# Reading an antibody interface on a bacterial ParB/Sulfiredoxin domain

The surface this antibody covers combines a helical face bearing exposed aromatic rings with loops of mixed charged, polar and hydrophobic residues. It belongs to a bacterial ParB/Sulfiredoxin domain-containing protein, and the binder is an Fv, a pair of heavy-chain and light-chain variable domains.

Target sequence: MKPPLRRIHSDQTLEAGSNGVALEYWRKQPTDDIVNSLQPGQPEPLTVTSDGRILNGNTRIKVLEERGFDVNSLPREVLP

Starting Fv: VH: QVQLVESGPEMRKPGESLKISCKTSGYDIDDQIVAWVRQLPGKGLQWMGIIDLGDNIKRYHPSVQGHVTMSTDSSLTTAYLQWSSLKASDTGIYYCARPSPDSGSIGDLDSWGQGTLVTVSS VL: DIQLTQSPDSLAVSLGERATINCKSSQSLLDSFNKLNYLAWYQHKSGQPPKLLFFWASRRLSGVSDRFSGSGSGTDFTLTIDNLQAEDVALYYCQHRWSGIANFGQGTKLEIK

The two are predicted to dock like this:
Amino acid sequence: MKPPLRRIHSDQTLEAGSNGVALEYWRKQPTDDIVNSLQPGQPEPLTVTSDGRILNGNTRIKVLEERGFDVNSLPREVLP
Amino acid sequence: QVQLVESGPEMRKPGESLKISCKTSGYDIDDQIVAWVRQLPGKGLQWMGIIDLGDNIKRYHPSVQGHVTMSTDSSLTTAYLQWSSLKASDTGIYYCARPSPDSGSIGDLDSWGQGTLVTVSS
Amino acid sequence: DIQLTQSPDSLAVSLGERATINCKSSQSLLDSFNKLNYLAWYQHKSGQPPKLLFFWASRRLSGVSDRFSGSGSGTDFTLTIDNLQAEDVALYYCQHRWSGIANFGQGTKLEIK
């Protein structure tokens, strides 16, 4: 069983700098496009530690959680 | 606000060891990802890799794999870059930076340390 | 492995004129699902750390002058600096990021003519 995903960046962090521009972009995208962007084999896949900490995809996961999506069901690339 | 403060300039001879540091502050308790980028004379910027300080998880650019080691301290707030045996070709400026967590990118480096000059010469 | 080639390696442009720097990728950086291009531009002035100007090819960071613009898609990208100012003298780098690895272009040196 996969551990629950855990964002490592606060909402304040995701709202600042390049992350803030990215957050506004993703909030305008259809859920399916966000989900597809996170798939293994994509250029920017959902990437996690073995304990579920999100190294890549924190803003996209934040948007999906805002929409009530079951983010823990998403496939992951796990770093060793 | 995120800050990265690097250790001071270093001068070494070829074959000597070296460990330089990047102290992070102003980040979330779990936000412990640091990228290393160097500038070698005449070669421009080179992305060297990333380290997650929390789990000591690392990804090196293949061009530096096996030559440098990234590590952290027990407080998980300082990133280190170290060589067991320096070469003259390691002379350059070494930056630490914070990658953007969401562009999925290990290369959207929007916060940077001031750089550490490393000089390796006989 | 994705290679980035910038052109020219150096250029000199008169104050107030337009500077154009090109970056070509050996593979497409366009994500066909979200239509984003995973390319960034950096400015590197002597004595300072690099500064991120654009990500996703054209998305400007806060605090970057609107005289700068980033454009292009797929394999061909352009950084344009209008109304060139003395403070724009720097090295400029494009950078890709793809599948957990990043590379910079070789850099372009911009000088005042």

None of these binders has been made or assayed, so all structures and binding effects are computed predictions. Numbering is sequential along each chain, rather than Kabat or IMGT. Each variant is compared with the parent, meaning the best design up to that point.

## Heavy-chain D55R and D102G, light-chain R97Q

Predicted affinity falls with these three swaps. Heavy-chain Asp55 forms a salt bridge with target Arg53 while sitting near target Asp51. Arginine reverses the arrangement, pairing with Asp51 but putting a positive charge beside Arg53.

Heavy-chain Gly102 hydrogen bonds to target Asn19 and Thr59 through its backbone, but lacks the side chain that rested against Thr59. Light-chain position 97 only grazes the target either way. The new repulsion and the lost packing are both plausible costs.

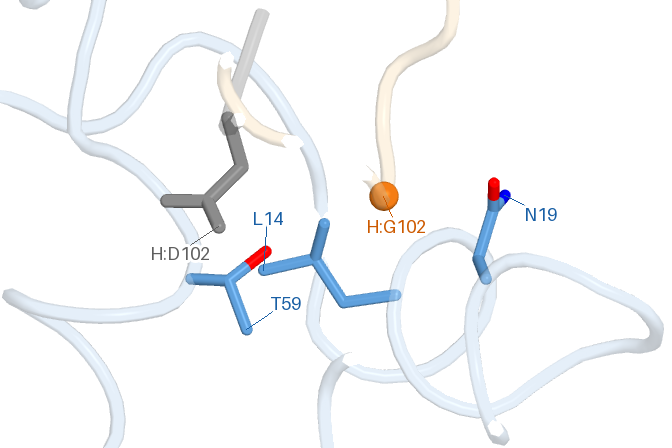
Heavy-chain D102G near target Leu14, Asn19 and Thr59, with the old binder overlaid on the new pose, the old side chain gray, the new residue orange and target residues blue. Only one of the repeated predictions is pictured each time, with dashes for its possible hydrogen bonds; the text counts only contacts that most of the models share.

## Heavy-chain R98L, P101E and G104S

This CDR-H3 trio leaves predicted affinity about level. Heavy-chain Pro101 lies against target His9 and Asn19, whereas glutamate hydrogen bonds to His9 and Asn58 and reaches Leu14. Heavy-chain Ser104 adds a backbone bond to target Asn56, and Leu98 gives up the arginine's faint contact.

Meanwhile, heavy-chain Asp30 loses its salt bridge to target Arg6, and heavy-chain Asp31 and Ser100 lose hydrogen bonds. Gains and losses may simply cancel, so the parent stays.

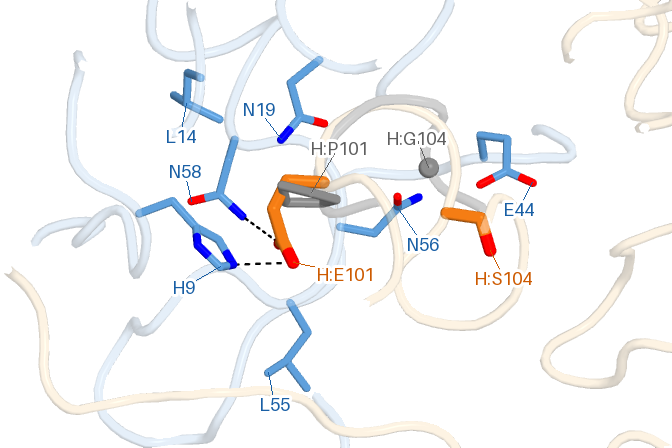
Heavy-chain P101E and G104S with target His9, Leu14, Asn19, Asn56 and Asn58.

## Light-chain N34Y

With tyrosine here, predicted affinity falls. Light-chain Asn34, in CDR-L1, rests against target Trp26 and bonds to target Tyr25 through its backbone. The variant cannot be placed reliably on the target, so its contacts are unknown. One reasonable inference is that a large ring does not fit beside the two target aromatics.

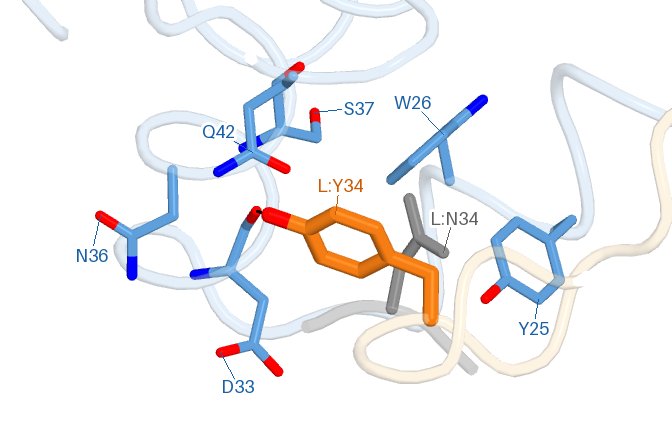
Light-chain N34Y with target Tyr25, Trp26, Asn36 and Ser37.

## Heavy-chain I33F, light-chain F55Y and W98L

The combination lowers predicted affinity. All three original residues provide packing: heavy-chain Ile33 against target Ile8 and Leu55, light-chain framework Phe55 against target Ser18 and Val21, and light-chain Trp98 against target Pro43.

The swaps respectively add bulk, add a hydroxyl and remove a broad ring. Any could spoil a close fit, but the modelled complex is too uncertain to say which.

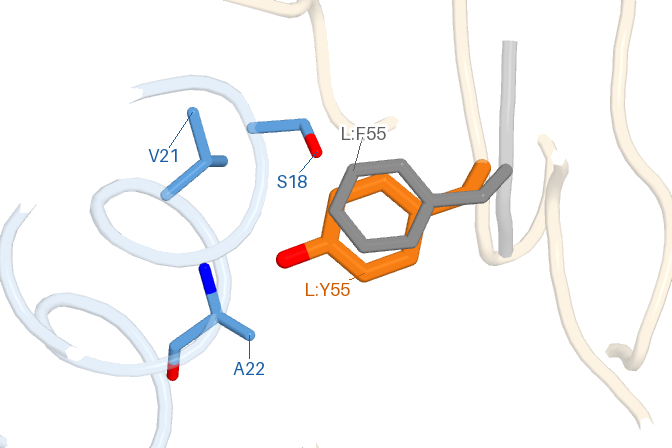
Light-chain F55Y beside target Ser18, Val21 and Ala22.

## Heavy-chain D110T

Predicted affinity drops on this single swap. Heavy-chain Asp110, in CDR-H3, hydrogen bonds to both the backbone and side chain of target Ser18. Threonine is neutral and branched, and probably cannot reproduce the carboxylate's bonding geometry. No dependable pose emerges to check that explanation.

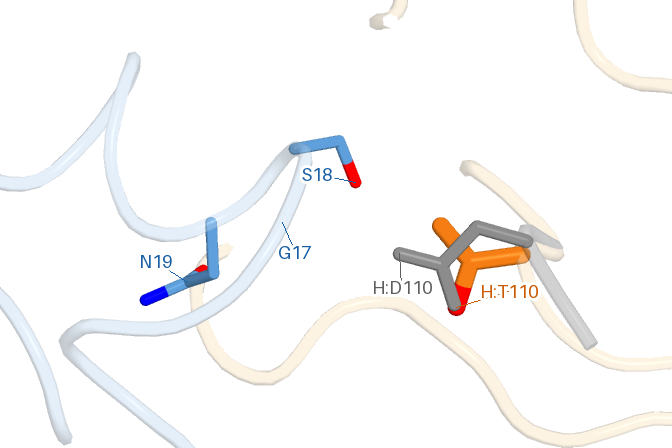
Heavy-chain D110T near target Gly17, Ser18 and Asn19.

## Heavy-chain S100G, D102G and G104R

These CDR-H3 swaps bring a fall in predicted affinity. Heavy-chain Gly100 loses the serine's hydrogen bond to target Asn19. Gly102 trades the aspartate's hold on target Thr59 for backbone bonds to His9 and Asn58, while Arg104 spreads across target Thr47, Leu55 and Asn56.

The changes extend beyond the loop. Heavy-chain Asp52 and Asp55 both lose their salt bridges to target Arg53, and heavy-chain Asp30 switches from Arg6 to Arg53. Disturbing this network may cost more than the new arginine contributes.

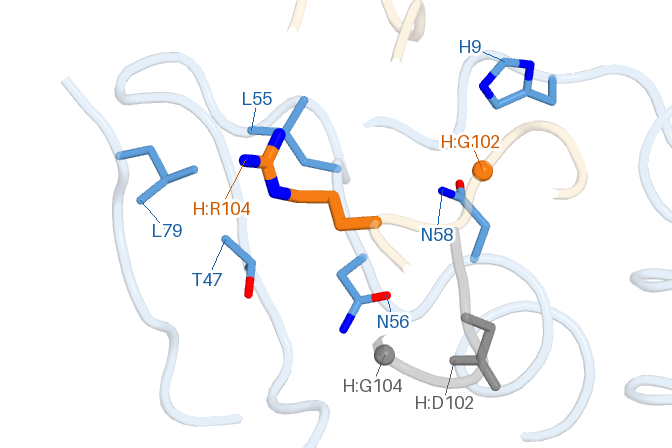
Heavy-chain D102G and G104R with target His9, Thr47, Leu55, Asn56 and Asn58, the old binder superposed on the new pose.

## Heavy-chain D102E

Lengthening this acid by one methylene makes predicted affinity rise. Heavy-chain Asp102 touches target Thr59 and bonds to its backbone. Glutamate hydrogen bonds to both Thr59 and Trp26 of the target, lies against Ala22 and Trp26, and bonds to Asn19 through its own backbone.

Heavy-chain Ser100 loses its bond to Asn19, apparently an acceptable trade. Since the charge is unchanged, extra reach is the likely benefit. This variant becomes the parent.

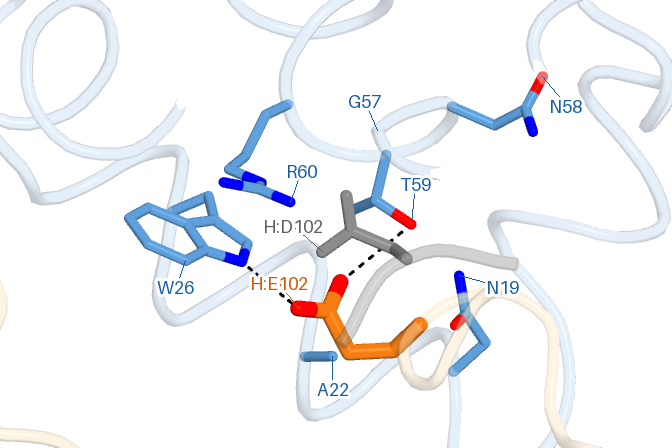
Heavy-chain D102E among target Asn19, Ala22, Trp26 and Thr59.

## Heavy-chain D28V, D30R and S100R

Here predicted affinity falls sharply. In CDR-H1, heavy-chain Asp28 hydrogen bonds to target Ser10 and Thr13, while Asp30 pairs with target Arg6 and makes a backbone bond to Arg53. Heavy-chain Ser100 only brushes target Ser18.

Valine cannot supply the side-chain hydrogen bonds, and arginine at position 30 would face positive charges. The variant has no trustworthy pose, so these are chemical inferences, and the bulky heavy-chain Arg100 may share the blame.

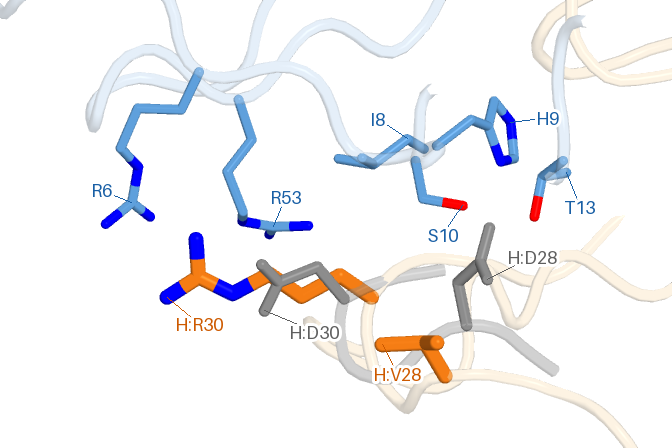
Heavy-chain D30R and D28V with target Arg6, Ser10, Thr13 and Arg53.

## Light-chain R59F

Phenylalanine at this CDR-L2 position raises predicted affinity. Light-chain Arg59 lies against target Tyr25, and the new ring covers both Tyr25 and Val21. These residues sit one helical turn apart, forming a patch that plausibly suits a nonpolar ring better than a flexible, charged side chain.

Heavy-chain Pro101 loses contact with target Leu14, but the net gain carries the swap into the parent.

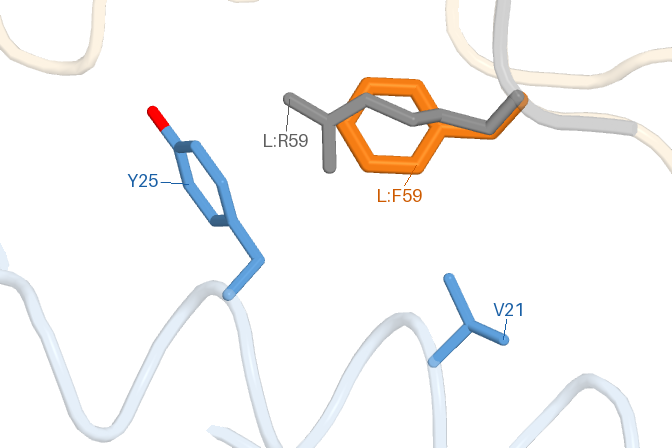
Light-chain R59F against target Val21 and Tyr25.

## Light-chain Y38L

Predicted affinity hardly moves with leucine. Light-chain Tyr38 contacts target Pro43 and Glu44, while leucine reaches only Glu44. Light-chain Asp31 also ends up near the like-charged Glu44, and heavy-chain Asp30 gains packing against target Arg53. The ring seems dispensable, though removing it offers no advantage, and the parent keeps tyrosine.

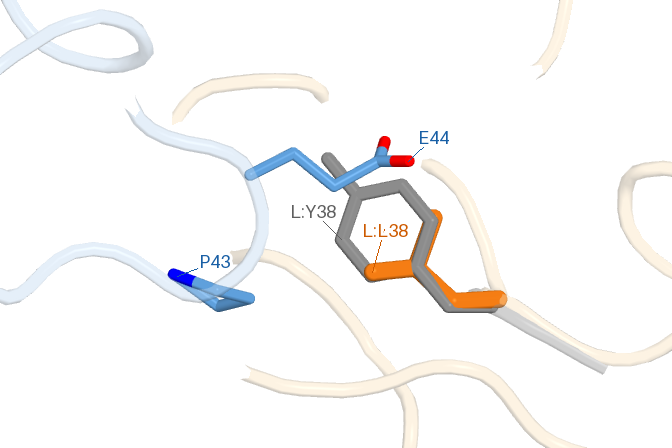
Light-chain Y38L next to target Pro43 and Glu44.

## Heavy-chain P101A and G104S, light-chain L61V

Together these swaps lift predicted affinity. Heavy-chain Ala101 retains proline's contacts with target His9 and Asn19 and adds a backbone hydrogen bond to Asn19. Unlike proline, alanine has an amide hydrogen to donate. Heavy-chain Ser104 bonds to the backbone of target Leu55, which glycine only skimmed.

Light-chain position 61 stays peripheral, although light-chain Ser62 gains contact with target Gly17. Light-chain Ser99 loses its backbone bond to target Pro43. All three swaps enter the parent and share the credit, especially as G104S also appeared in an earlier variant that made no difference.

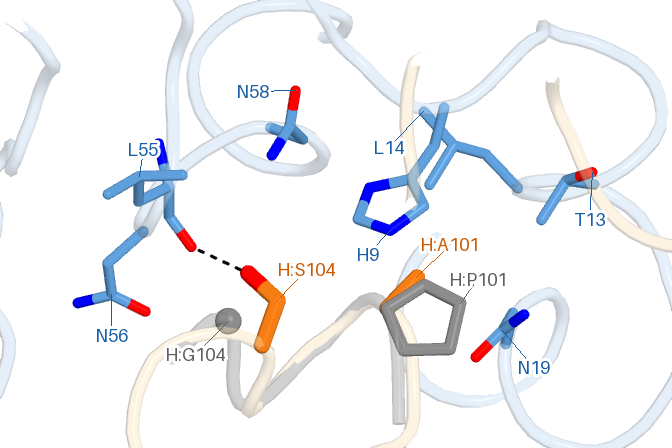
Heavy-chain P101A and G104S with target His9, Asn19, Leu55 and Asn56.

## Heavy-chain S103N and S105I, light-chain D31A

There is no clear change in predicted affinity. Heavy-chain Ser103 has no consistent partner, whereas asparagine hydrogen bonds to target Glu44 and touches Asn56. Heavy-chain Ile105 turns a glancing contact into packing against target Thr47, Leu55 and Asn56. Light-chain Ala31 meets target Pro43 as aspartate did.

Heavy-chain Glu102 gains a salt bridge to target Arg60 but leaves Ala22. The fuller interface does not explain the flat result, and the parent is retained.

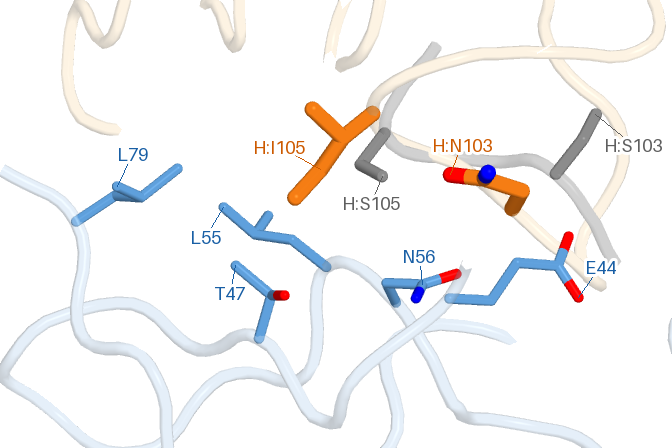
Heavy-chain S105I and S103N with target Glu44, Thr47, Leu55 and Asn56.

## Heavy-chain R59Q, light-chain Y38F and F59H

A steep fall in predicted affinity follows these swaps. Heavy-chain Gln59 loses the arginine's marginal contact with target Leu79, and light-chain Phe38 preserves the contacts with target Pro43 and Glu44.

Light-chain His59, smaller and more polar than phenylalanine, keeps target Val21 but loses Tyr25. Heavy-chain Glu102 also gives up target Ala22 and its bond to Trp26, while gaining a salt bridge to Arg60. A looser hold on the aromatic helix is a plausible cause.

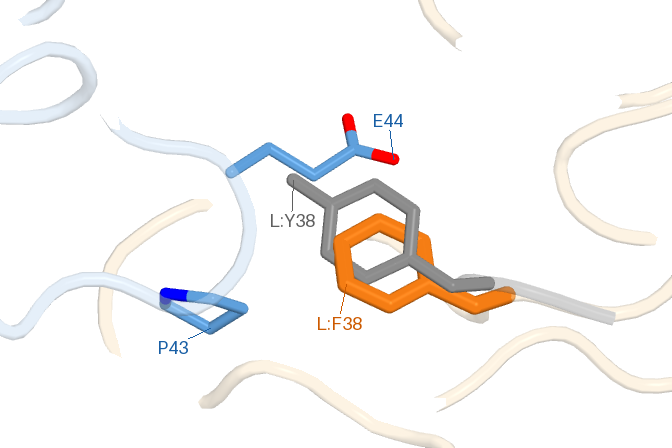
Light-chain Y38F with target Pro43 and Glu44.

## Light-chain Y38F

Alone, this swap leaves predicted affinity essentially unchanged, and the parent stands. Phenylalanine contacts target Pro43 and Glu44 just as tyrosine does, suggesting that the hydroxyl contributes little. The preceding fall therefore probably comes from heavy-chain R59Q, light-chain F59H or the swaps acting together.

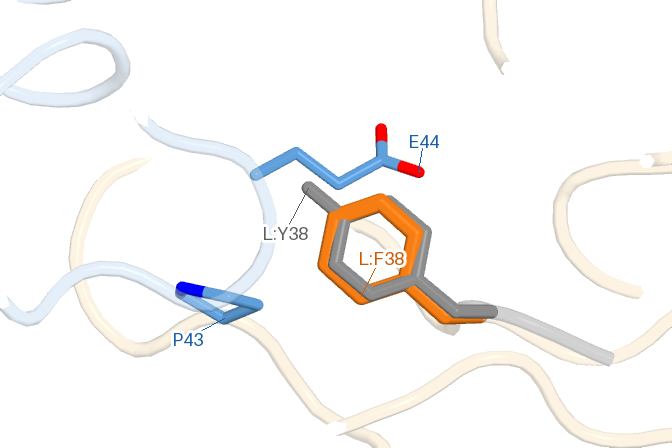
The single swap light-chain Y38F beside target Pro43 and Glu44.

## Heavy-chain S104T, light-chain D31Y and S62Y

Predicted affinity falls a long way with this set. Heavy-chain Thr104 keeps the bond to the target Leu55 backbone and adds one to Asn56. Light-chain Tyr31 retains target Pro43 and bonds to Gln42. Light-chain Tyr62 covers target Ala16, Gly17, Gly20 and Val21 and bonds to Glu24, but sacrifices serine's hydrogen bonds to Ser18.

Losing those bonds may matter, as may accommodating larger side chains. Still, the contacts mostly look like gains and do not account for so large a fall.

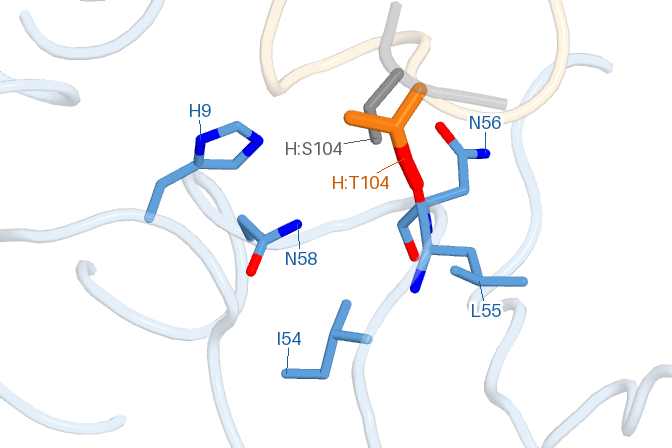
Heavy-chain S104T near target His9, Leu55, Asn56 and Asn58.

## Heavy-chain G54I, light-chain N34S and L36I

The result is a rise in predicted affinity. Heavy-chain Gly54, in CDR-H2, has no lasting contact, but isoleucine lies against target Arg53, whose aliphatic stem offers a nonpolar surface. Light-chain Ser34 and Ile36 preserve their predecessors' contacts with target Tyr25 and Trp26.

Elsewhere, heavy-chain Asp30 and Ser105 gain packing against target Arg53 and Leu55 respectively. Light-chain Phe33 reaches target Ser37, while light-chain Ser62 leaves Gly17. The isoleucine at heavy-chain 54 is an appealing explanation, but it is never tried alone. All three swaps are kept.

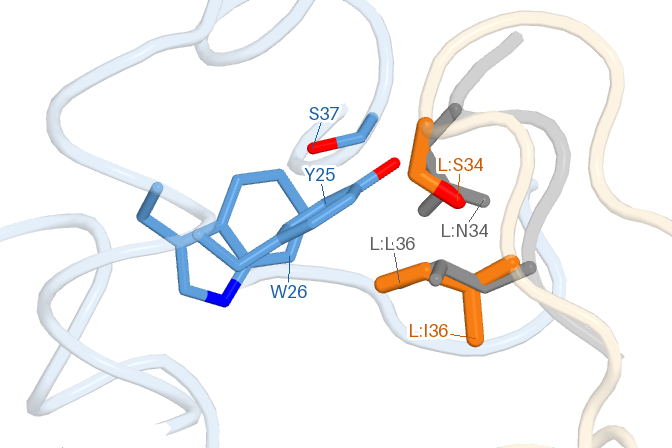
Light-chain N34S and L36I with target Tyr25, Trp26 and Ser37.

## What the predictions favor on this target

That last variant is the best overall, with a confidently modelled interface and predicted affinity far above the start. It carries heavy-chain G54I, P101A, D102E and G104S, plus light-chain N34S, L36I, R59F and L61V.

Final Fv: VH: QVQLVESGPEMRKPGESLKISCKTSGYDIDDQIVAWVRQLPGKGLQWMGIIDLIDNIKRYHPSVQGHVTMSTDSSLTTAYLQWSSLKASDTGIYYCARPSAESSSIGDLDSWGQGTLVTVSS VL: DIQLTQSPDSLAVSLGERATINCKSSQSLLDSFSKINYLAWYQHKSGQPPKLLFFWASFRVSGVSDRFSGSGSGTDFTLTIDNLQAEDVALYYCQHRWSGIANFGQGTKLEIK

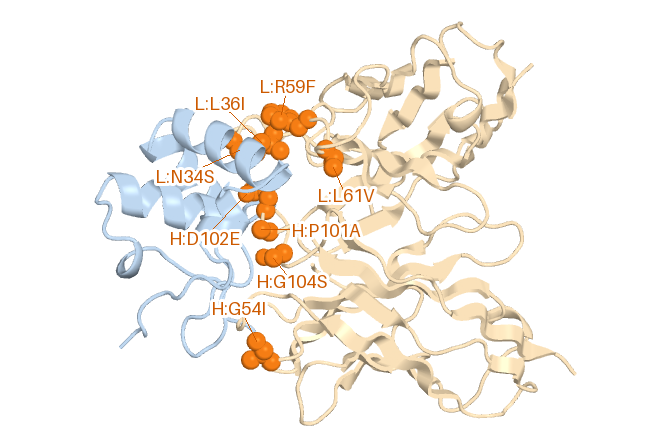
The whole final complex, with the target pale blue, the binder pale orange and side chains that differ from the start as orange spheres.

The clearest preferences concern the target helix bearing Val21, Ala22, Tyr25 and Trp26. Single swaps support phenylalanine at light-chain 59 and glutamate at heavy-chain 102, long enough to link target Trp26 and Thr59. Light-chain Trp56 and Ile36 add nonpolar cover, and light-chain 34 appears to need a small residue.

Around target Arg6, Ser10, Thr13 and Arg53, the predictions favor keeping heavy-chain aspartates 28, 30, 52 and 55, with Ile54 alongside. Compact residues at heavy-chain 101 and 104 suit target His9 and Leu55, although this evidence comes from grouped swaps. Near target Ser18, keep light-chain Ser62 and heavy-chain Asp110, even though the latter's bonds do not persist in the final model. At target Pro43 and Glu44, light-chain 38 accepts tyrosine, phenylalanine or leucine.

The predictions argue against tyrosine at light-chain 34 and threonine at heavy-chain 110. Less directly, they discourage positive charges facing the target arginines, glycine at heavy-chain 102, and larger side chains added merely to make more contacts.